The target was an HTH LytTR-type domain-containing protein from a Flavobacteriaceae bacterium, or possibly one domain of it.

Target sequence: MIKNKNAIELVLSKDIVFIEASYSDGGKSAVVMRDESVKPCSLVLSKIEGILDPNIFYRLNRLHIVNLREISKIERGISYVCVMSNDFKLPLPRDKYKSLLMQIEKLFGMSI

The binder, an antibody Fv, began as: VH: EVKLQESGGGLVQPGGSLKLSCATSGFTFLHPVGYWVRQTPEKRLEWVAYIDMYFDLTYYPDTVKGRFTISRDNAKNTLYLQMSRLKSEDTAMYYCARLDPSGKMVYWGQGTTVTVSS VL: DIVLTQSPSSLSASLGDTITITCHASQNINNKLSWYQQKPGNIPKLLIYKASNLGTGVPSRFSGSGSGTGFTLTISSLQPEDIATYYCQQSSGYTTTFGGGTKLEIK

Predicted structure:
């Protein structure tokens, strides 16, 4: 399924909301799409991170790479939460908050 | 293909305890919501436990709060329901379910029967 | 606690009919309502999610509508395999509740 790099890039680039590491299948990943489908990927997150555009995709935590264009909001409370366009609420480590905001501002040209 | 399978049901006396398991097989995606739903002999569907898989936040209806506990083991991809101080009203078919926020990706197990009777 | 009230509790119809089942929520749940079909001896099967979206592999004769507090499931061109109990379910917030069910029978 993912033997063609161009096919992988097409799937990964425009319709991806986030990517999640597998707990149980030795480095497999799940690609969560805007159409609410989930596609398996045989690559670990570190490999996927190396082939994605780092200006658009961001390693949020140990389990997730997010598409910055698909972030709806960031909530700060007892836990920091990254809310995605599909309403998924992903853990945001406190020490990644500033870095994430800087990358969002860089992507959208909203240097404030 | 994702499959859910409950186990651990059976016949138990009032006041007894059971621990239900819900094993997940197939594609490993950590759906953010897991819950246990029971279907009574009258065919009513009632949720009895809820867990947010990313934050481990749990919720229960008042009818079972303090008696039932949902938990998970991510390495085994398994949800649990610990039931204590069981009553005859707890007699039901117990299902586990996993879903995403949209409700499109919904998986139900086949169910396990719990009968609370003397 | 969000209470879902389904109407009717049972319904008898003929093959080819169009039928309507309603679900009323005790408070605004936006579009966070799903419809399930449960045939005797089977687990519930998703029909409709987000009030109006067809579940995977669900025939187009099923449709859903509504938002806020009032919701409708419509089955057109009723087929013998549609004999089942139908449930609405809400998932607004951190809990879920179900309607009381509607048992559909063929005359």
């Amino acid at each position: 399924m993912i033997k063609n790099k161009n096919a992988i890039e097409l799937v990964l680039s425009k319709d991806i909301v986030f990517i999640e590491a597998s707990y149980s299948d030795g480095g497999k990943s799940a690609v969560v799409m805007r159409d609410e489908s989930v596609k398996p990927c045989s690559l670990v997150l570190s490999k996927i991170e190396g082939i994605l555009d780092p200006n658009i995709f961001y390693r949020l935590n140990r389990l997730h790479i997010v598409n910055l264009r698909e972030i709806s909001k960031i909530e700060r409370g007892i836990s920091y939460v990254c809310v995605m366009s599909n309403d998924f609420k992903l853990p945001l480590p406190r020490d990644k908050y500033k870095s994430l905001l800087m990358q969002i501002e860089k992507l959208f040209g909203m240097s404030i | 293909e994702v499959k859910l399978q409950e186990s651990g049901g059976g016949l138990v006396q009032p006041g007894g305890s059971l621990k239900l398991s819900c094993a997940t097989s197939g594609f490993t995606f950590l759906h953010p919501v897991g819950y246990w739903v029971r279907q009574t002999p009258e065919k009513r569907l009632e949720w009895v436990a809820y867990i947010d898989m990313y934050f481990d936040l749990t919720y229960y209806p008042d009818t079972v709060k303090g008696r039932f506990t949902i938990s998970r083991d991510n390495a085994k991809n398994t949800l649990y329901l610990q039931m204590s101080r069981l009553k005859s009203e707890d007699t039901a078919m117990y299902y586990c379910a996993r879903l995403d926020p949209s409700g499109k990706m919904v998986y139900w197990g086949q169910g396990t029967t719990v009968t609370v009777s003397s | 606690d969000i209470v879902l009230t389904q109407s009717p509790s049972s319904l008898s119809a003929s093959l080819g009919d169009t039928i309507t089942i309603t679900c009323h929520a005790s408070q605004n749940i936006n579009n966070k309502l799903s419809w399930y079909q449960q045939k005797p001896g089977n687990i519930p099967k998703l029909l409709i999610y987000k009030a109006s979206n067809l579940g995977t592999g669900v025939p187009s004769r099923f449709s859903g509508s509504g938002s806020g507090t009032g919701f409708t499931l419509t089955i057109s061109s009723l087929q013998p395999e549609d004999i089942a109990t139908y449930y609405c379910q809400q998932s607004s917030g951190y809990t879920t509740t179900f309607g009381g069910g509607t048992k559909l029978e063929i005359k």

The site lay mostly on strands, where the nonpolar V32, V38, V81, F88, L90 and P91 sat near the acidic E20, E36 and D87. Target residues carry no prefix, while H: and L: mark the binder's heavy and light chains, each numbered sequentially rather than by an antibody scheme.

None of these binders was made or assayed; all structures and outcomes were computed. Each step changed the running best, initially the starting design, and only improvements were carried forward.

## Step 1: H:L30F

H:L30, in CDR-H1, hydrogen-bonded to E20 through its backbone. With the binder modified by H:L30F, predicted affinity fell sharply. The variant had no reliable pose. A backbone bond does not require leucine, so the contacts leave this unexplained, though the ring may have crowded the loop.

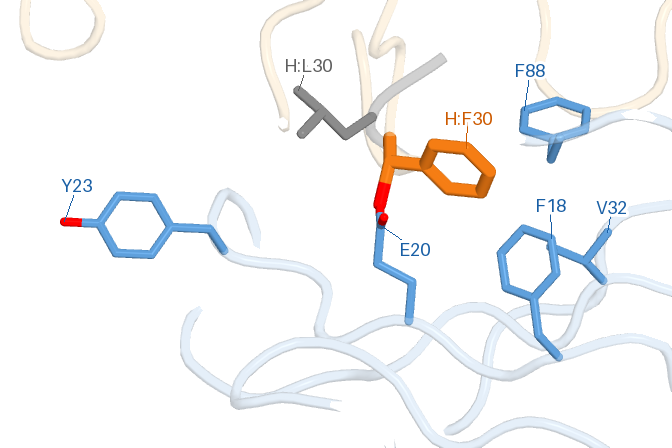
H:L30F near target F18, E20 and Y23, with the old side chain gray, the new one orange and target residues blue. Each close-up shows one of several predicted models, with close polar atoms joined by dashes; some don't hold up in repeat predictions, and the text doesn't count them.

## Step 2: H:Y54F

H:Y54, in CDR-H2, hydrogen-bonded to E20 and packed against E20, H64, F88, L90 and P91. For H:Y54F, computed affinity was greatly diminished versus the running best. No convincing complex emerged. Phenylalanine lacks only the hydroxyl, suggesting that the bond to E20 helped anchor the ring.

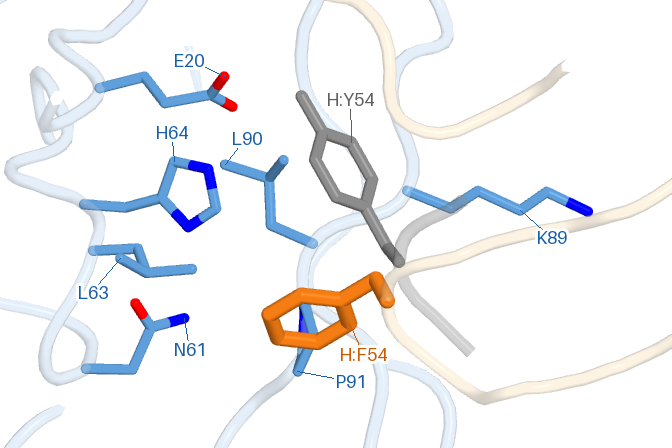
H:Y54F overlaid on the earlier pose, near target E20, H64, L90 and P91.

## Step 3: H:P101D

H:P101, in CDR-H3, rested against D87 and F88. Following H:P101D, the binder was expected to bind much less tightly. Its placement became uncertain. A carboxylate probably suited neither the nonpolar F88 nor the nearby acidic residues.

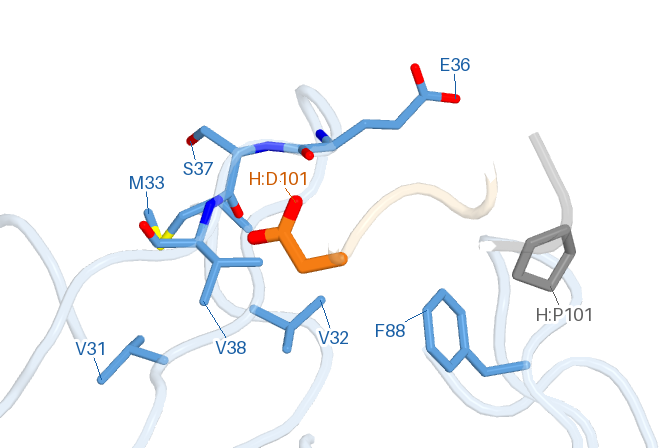
H:P101D overlaid on the earlier pose, near target V32, E36, V38 and F88.

## Step 4: H:F27G

H:F27, in CDR-H1, had no steady contact with the target. The H:F27G form was predicted to grip far less tightly. It found no dependable pose. Lost contacts cannot explain this, but the ring may have braced the loop, which glycine would leave more flexible.

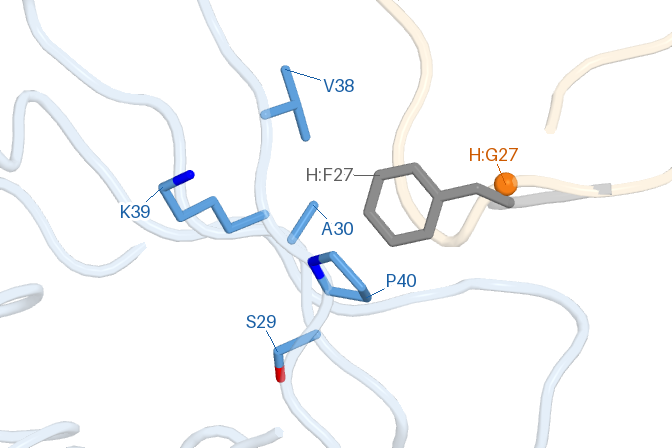
H:F27G overlaid on the earlier pose, near target A30, V38 and P40.

## Step 5: H:F27N

H:F27N gave the same noncontacting position a small polar side chain. With this mutation, modelled affinity dropped steeply. The pose was again unresolved. Merely having a side chain was apparently insufficient, consistent with a need for nonpolar bulk.

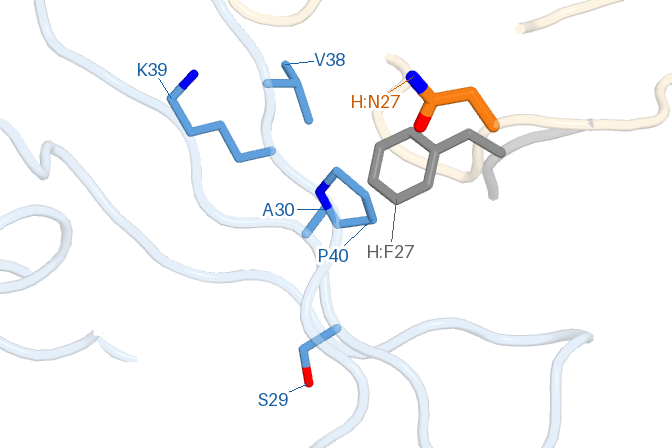
H:F27N overlaid on the earlier pose, near target A30, V38 and P40.

## Step 6: H:Y54E

H:Y54E put an acid in place of the tyrosine that bonded to E20 and lay against L90 and P91. Predicted affinity stood far below that of the running best. No trustworthy arrangement was found. Glutamate likely sacrificed the ring's packing while repelling E20.

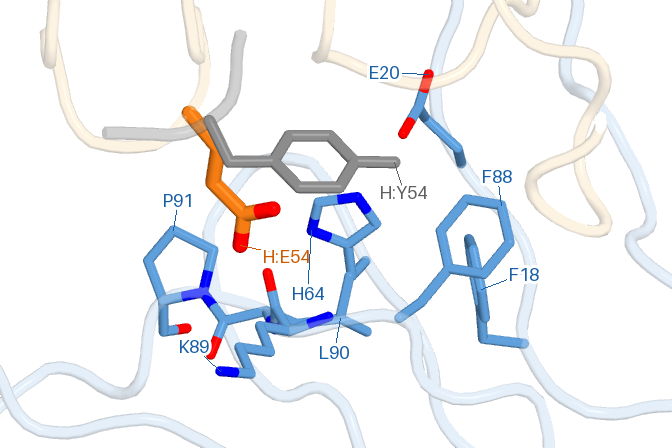
H:Y54E overlaid on the earlier pose, near target E20, H64, L90 and P91.

## Step 7: H:F55Q

H:F55, in CDR-H2, covered S79, V81, K89 and P91. After H:F55Q, much weaker binding was expected. The binder could not be placed with confidence. A flexible amide was presumably a poor substitute for a flat ring against V81 and P91.

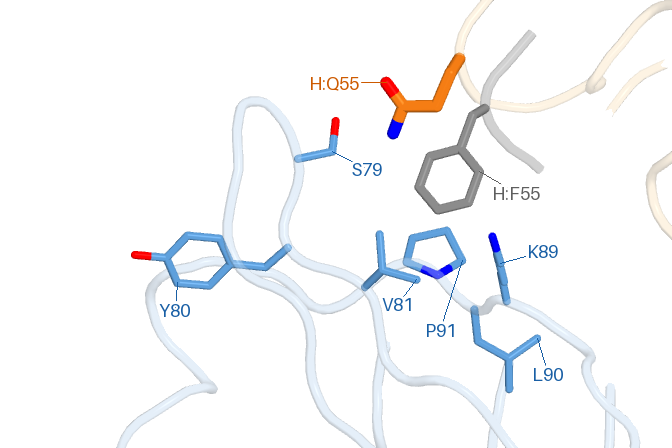
H:F55Q overlaid on the earlier pose, near target S79, V81, K89 and P91.

## Step 8: L:K32M

L:K32, in CDR-L1, formed a salt bridge with D87. The L:K32M form had a far looser predicted grip. No clear binding mode remained. Methionine is similar in length but uncharged, so the positive charge probably mattered.

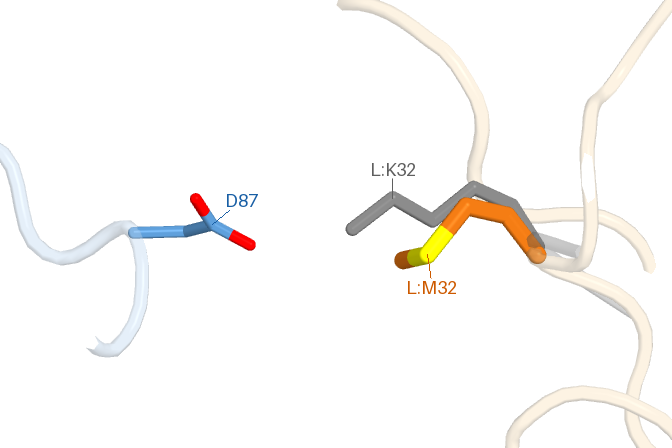
L:K32M overlaid on the earlier pose, near target D87.

## Step 9: H:S102R

H:S102, in CDR-H3, only grazed E36. Once the binder carried H:S102R, its predicted affinity rose greatly, and it became the running best.

The arginine packed against E36 and formed a salt bridge with it, probably supplying the reach and charge that serine lacked. Elsewhere, H:H31 gained contact with F88 while H:Y54 and H:D100 lost theirs, and the backbone bond from H:L30 to E20 disappeared.

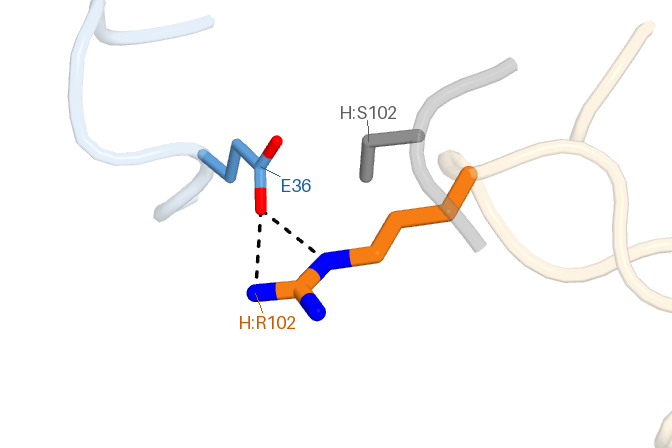
H:S102R beside target E36.

## Step 10: H:F27L

H:F27 still lacked a steady target contact. For H:F27L, computed affinity was diminished versus the running best.

Leucine made no lasting contact either. H:F29 lost F18 and H:H31 lost F88, while H:P101 and H:R102 settled against F88. These indirect changes suggested that phenylalanine shaped CDR-H1 in a way that leucine, asparagine and glycine could not match.

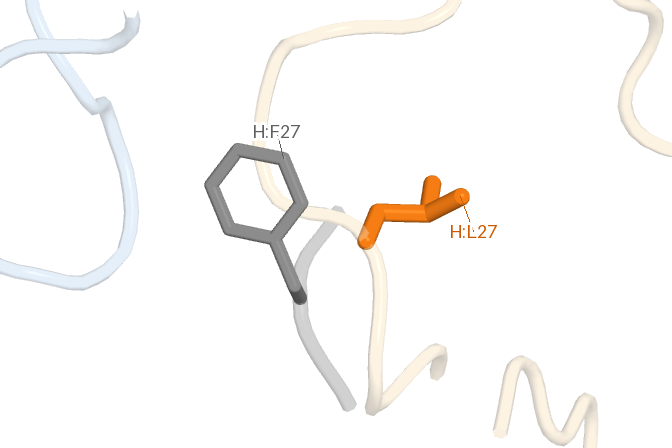
H:F27L with the old binder overlaid on the new pose and no target residue close enough to draw.

## Step 11: H:G26K

H:G26, in CDR-H1, made no consistent target contact. Following H:G26K, the binder was expected to bind less tightly. Lysine only brushed S24 and D25, the pose shifted, and H:H31 lost F88. Glycine may have allowed a backbone shape that lysine disfavored, with no salt bridge to D25 in compensation.

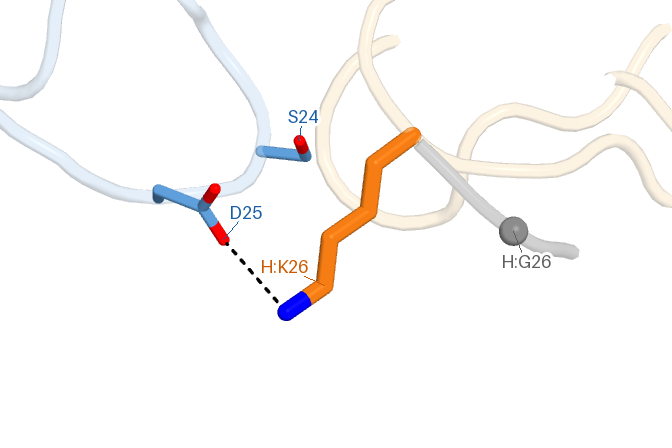
H:G26K near target S24 and D25, with the old binder overlaid on the new pose.

## Step 12: H:T28D

H:T28, in CDR-H1, lightly touched the loop residues S22, S24 and D25. The H:T28D form was predicted to grip much less tightly. Its pose was unreliable. Repulsion between the new carboxylate and D25 was a plausible cause.

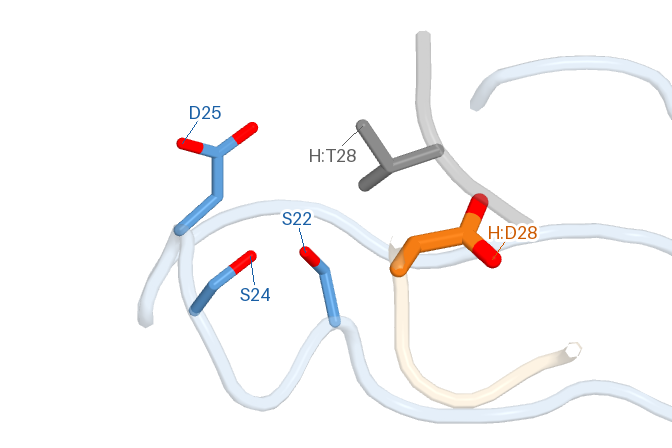
H:T28D near target S22, S24 and D25.

## Step 13: H:F29D

H:F29, in CDR-H1, nestled among F18, E20, A30, V32, V38 and F88. With H:F29D, modelled affinity fell heavily. No credible complex formed. Aspartate probably left this largely nonpolar patch unfilled and brought a like charge close to E20.

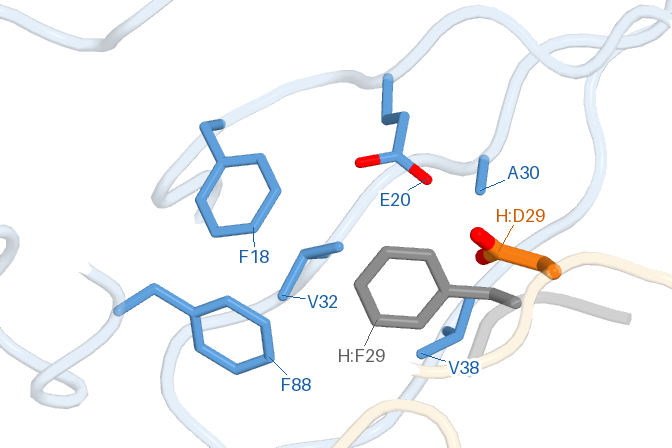
H:F29D overlaid on the earlier pose, near target F18, E20, V32, V38 and F88.

## Step 14: H:P32V

H:P32, in CDR-H1, packed against F88. For H:P32V, predicted affinity lay well below the running best. The binder's position was left in doubt. Valine is also nonpolar, so the loss may reflect proline's particular shape or its restraint on the backbone.

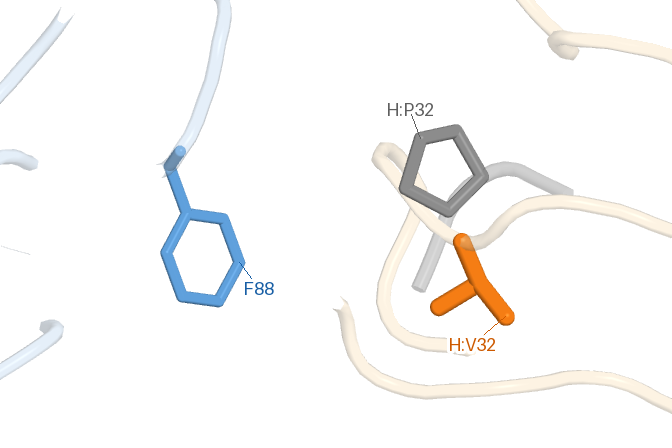
H:P32V beside target F88.

## Step 15: H:R102G

H:R102 lay against E36 and held it in a salt bridge. After H:R102G, weaker binding was expected. Glycine had no steady target contact, and H:K104 formed a salt bridge with E36 instead. That replacement apparently did not make up for the arginine's combined packing and charge.

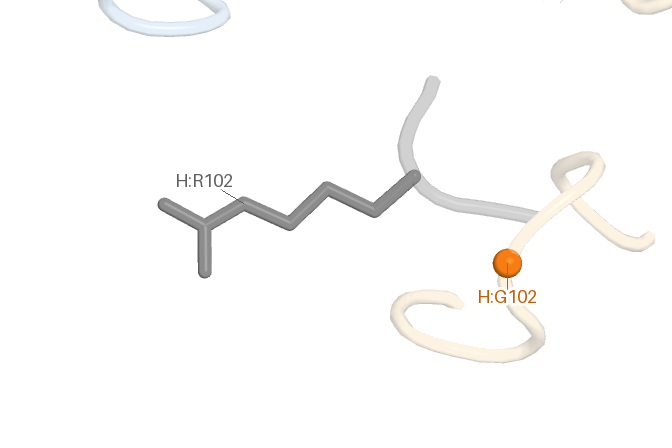
H:R102G with the old binder overlaid on the new pose and no target residue close enough to draw.

## Step 16: H:Y54R

H:Y54 now hydrogen-bonded to both E20 and H64, packing against them and against L90 and P91. The H:Y54R form had a much weaker computed grip. No pose could be trusted. Although arginine could in principle pair with E20, all three substitutions here suggested a need for ring and hydroxyl together.

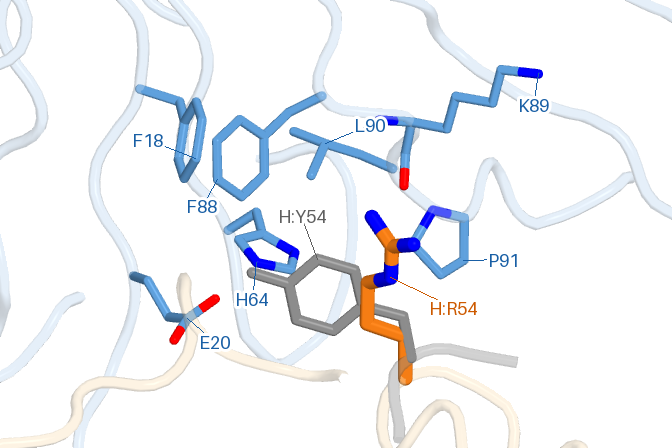
H:Y54R overlaid on the earlier pose, near target E20, H64, L90 and P91.

## Step 17: H:P101F

In the running best, H:P101 made only glancing contact with F88. With the binder modified by H:P101F, predicted affinity rose, and this design became the running best.

The phenylalanine packed against V32, E36, V38, N86 and F88. It likely filled a partly nonpolar space that proline could not reach across and that had been unsuited to aspartate's charge.

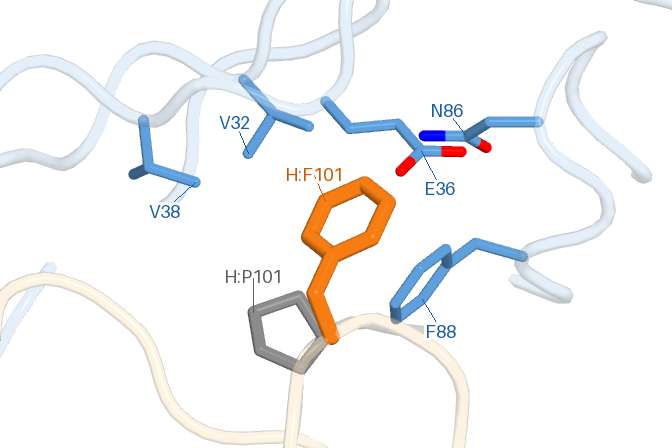
H:P101F among target V32, E36, V38, N86 and F88.

## Step 18: H:L57E

H:L57, in CDR-H2, had no persistent target contact. For H:L57E, modelled affinity was greatly diminished versus the running best. No well-defined complex resulted. The contacts do not explain this, although the charge may have disturbed the loop bearing H:Y54 and H:F55.

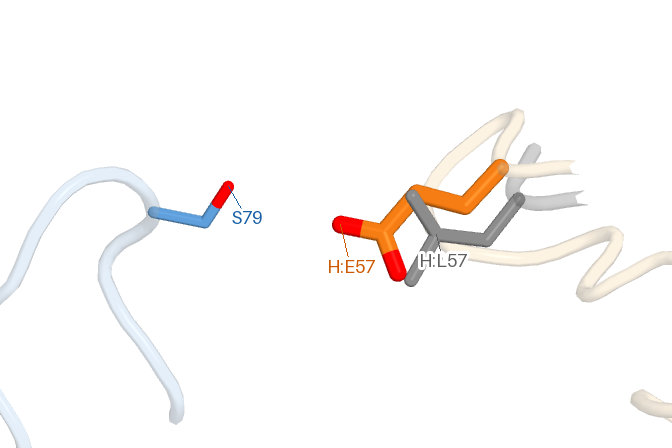
H:L57E near target S79.

## The final design and its interface

The best design overall carried H:P101F+H:S102R. It was predicted to bind far better than the start, with a confidently modelled interface.

Final sequence: VH: EVKLQESGGGLVQPGGSLKLSCATSGFTFLHPVGYWVRQTPEKRLEWVAYIDMYFDLTYYPDTVKGRFTISRDNAKNTLYLQMSRLKSEDTAMYYCARLDFRGKMVYWGQGTTVTVSS VL: DIVLTQSPSSLSASLGDTITITCHASQNINNKLSWYQQKPGNIPKLLIYKASNLGTGVPSRFSGSGSGTGFTLTISSLQPEDIATYYCQQSSGYTTTFGGGTKLEIK

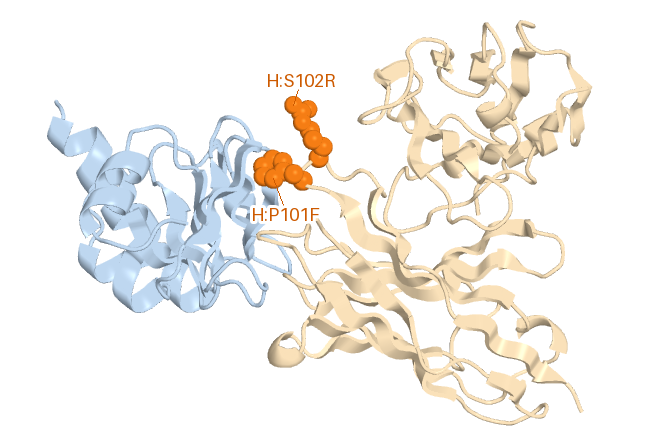
The final complex, with the target pale blue, the binder pale orange and the side chains that differ from the start as orange spheres.

The predictions favored aromatic side chains on the target's strands: H:F29 and H:F101 against V32, V38 and F88, and H:F55 against V81 and P91. The acidic residues were best served by specific partners, namely the hydroxyl of H:Y54 for E20 and the long, positive H:R102 for E36. Lysine at L:32 was also favored in the starting design, though its bridge to D87 was not among the final contacts.

At the rim, H:F27 touched S24, H:T28 lay on V38 and P40, H:H31 met F88, and the framework residues H:N74 and H:N77 engaged Y23. The predictions also favored keeping H:G26, H:F27, H:L30, H:P32 and H:L57, perhaps to preserve loop shape, so sparse contact did not make a position free to change. They disfavored stripping away interface rings and introducing acidic side chains, which lowered predicted affinity at every position tried.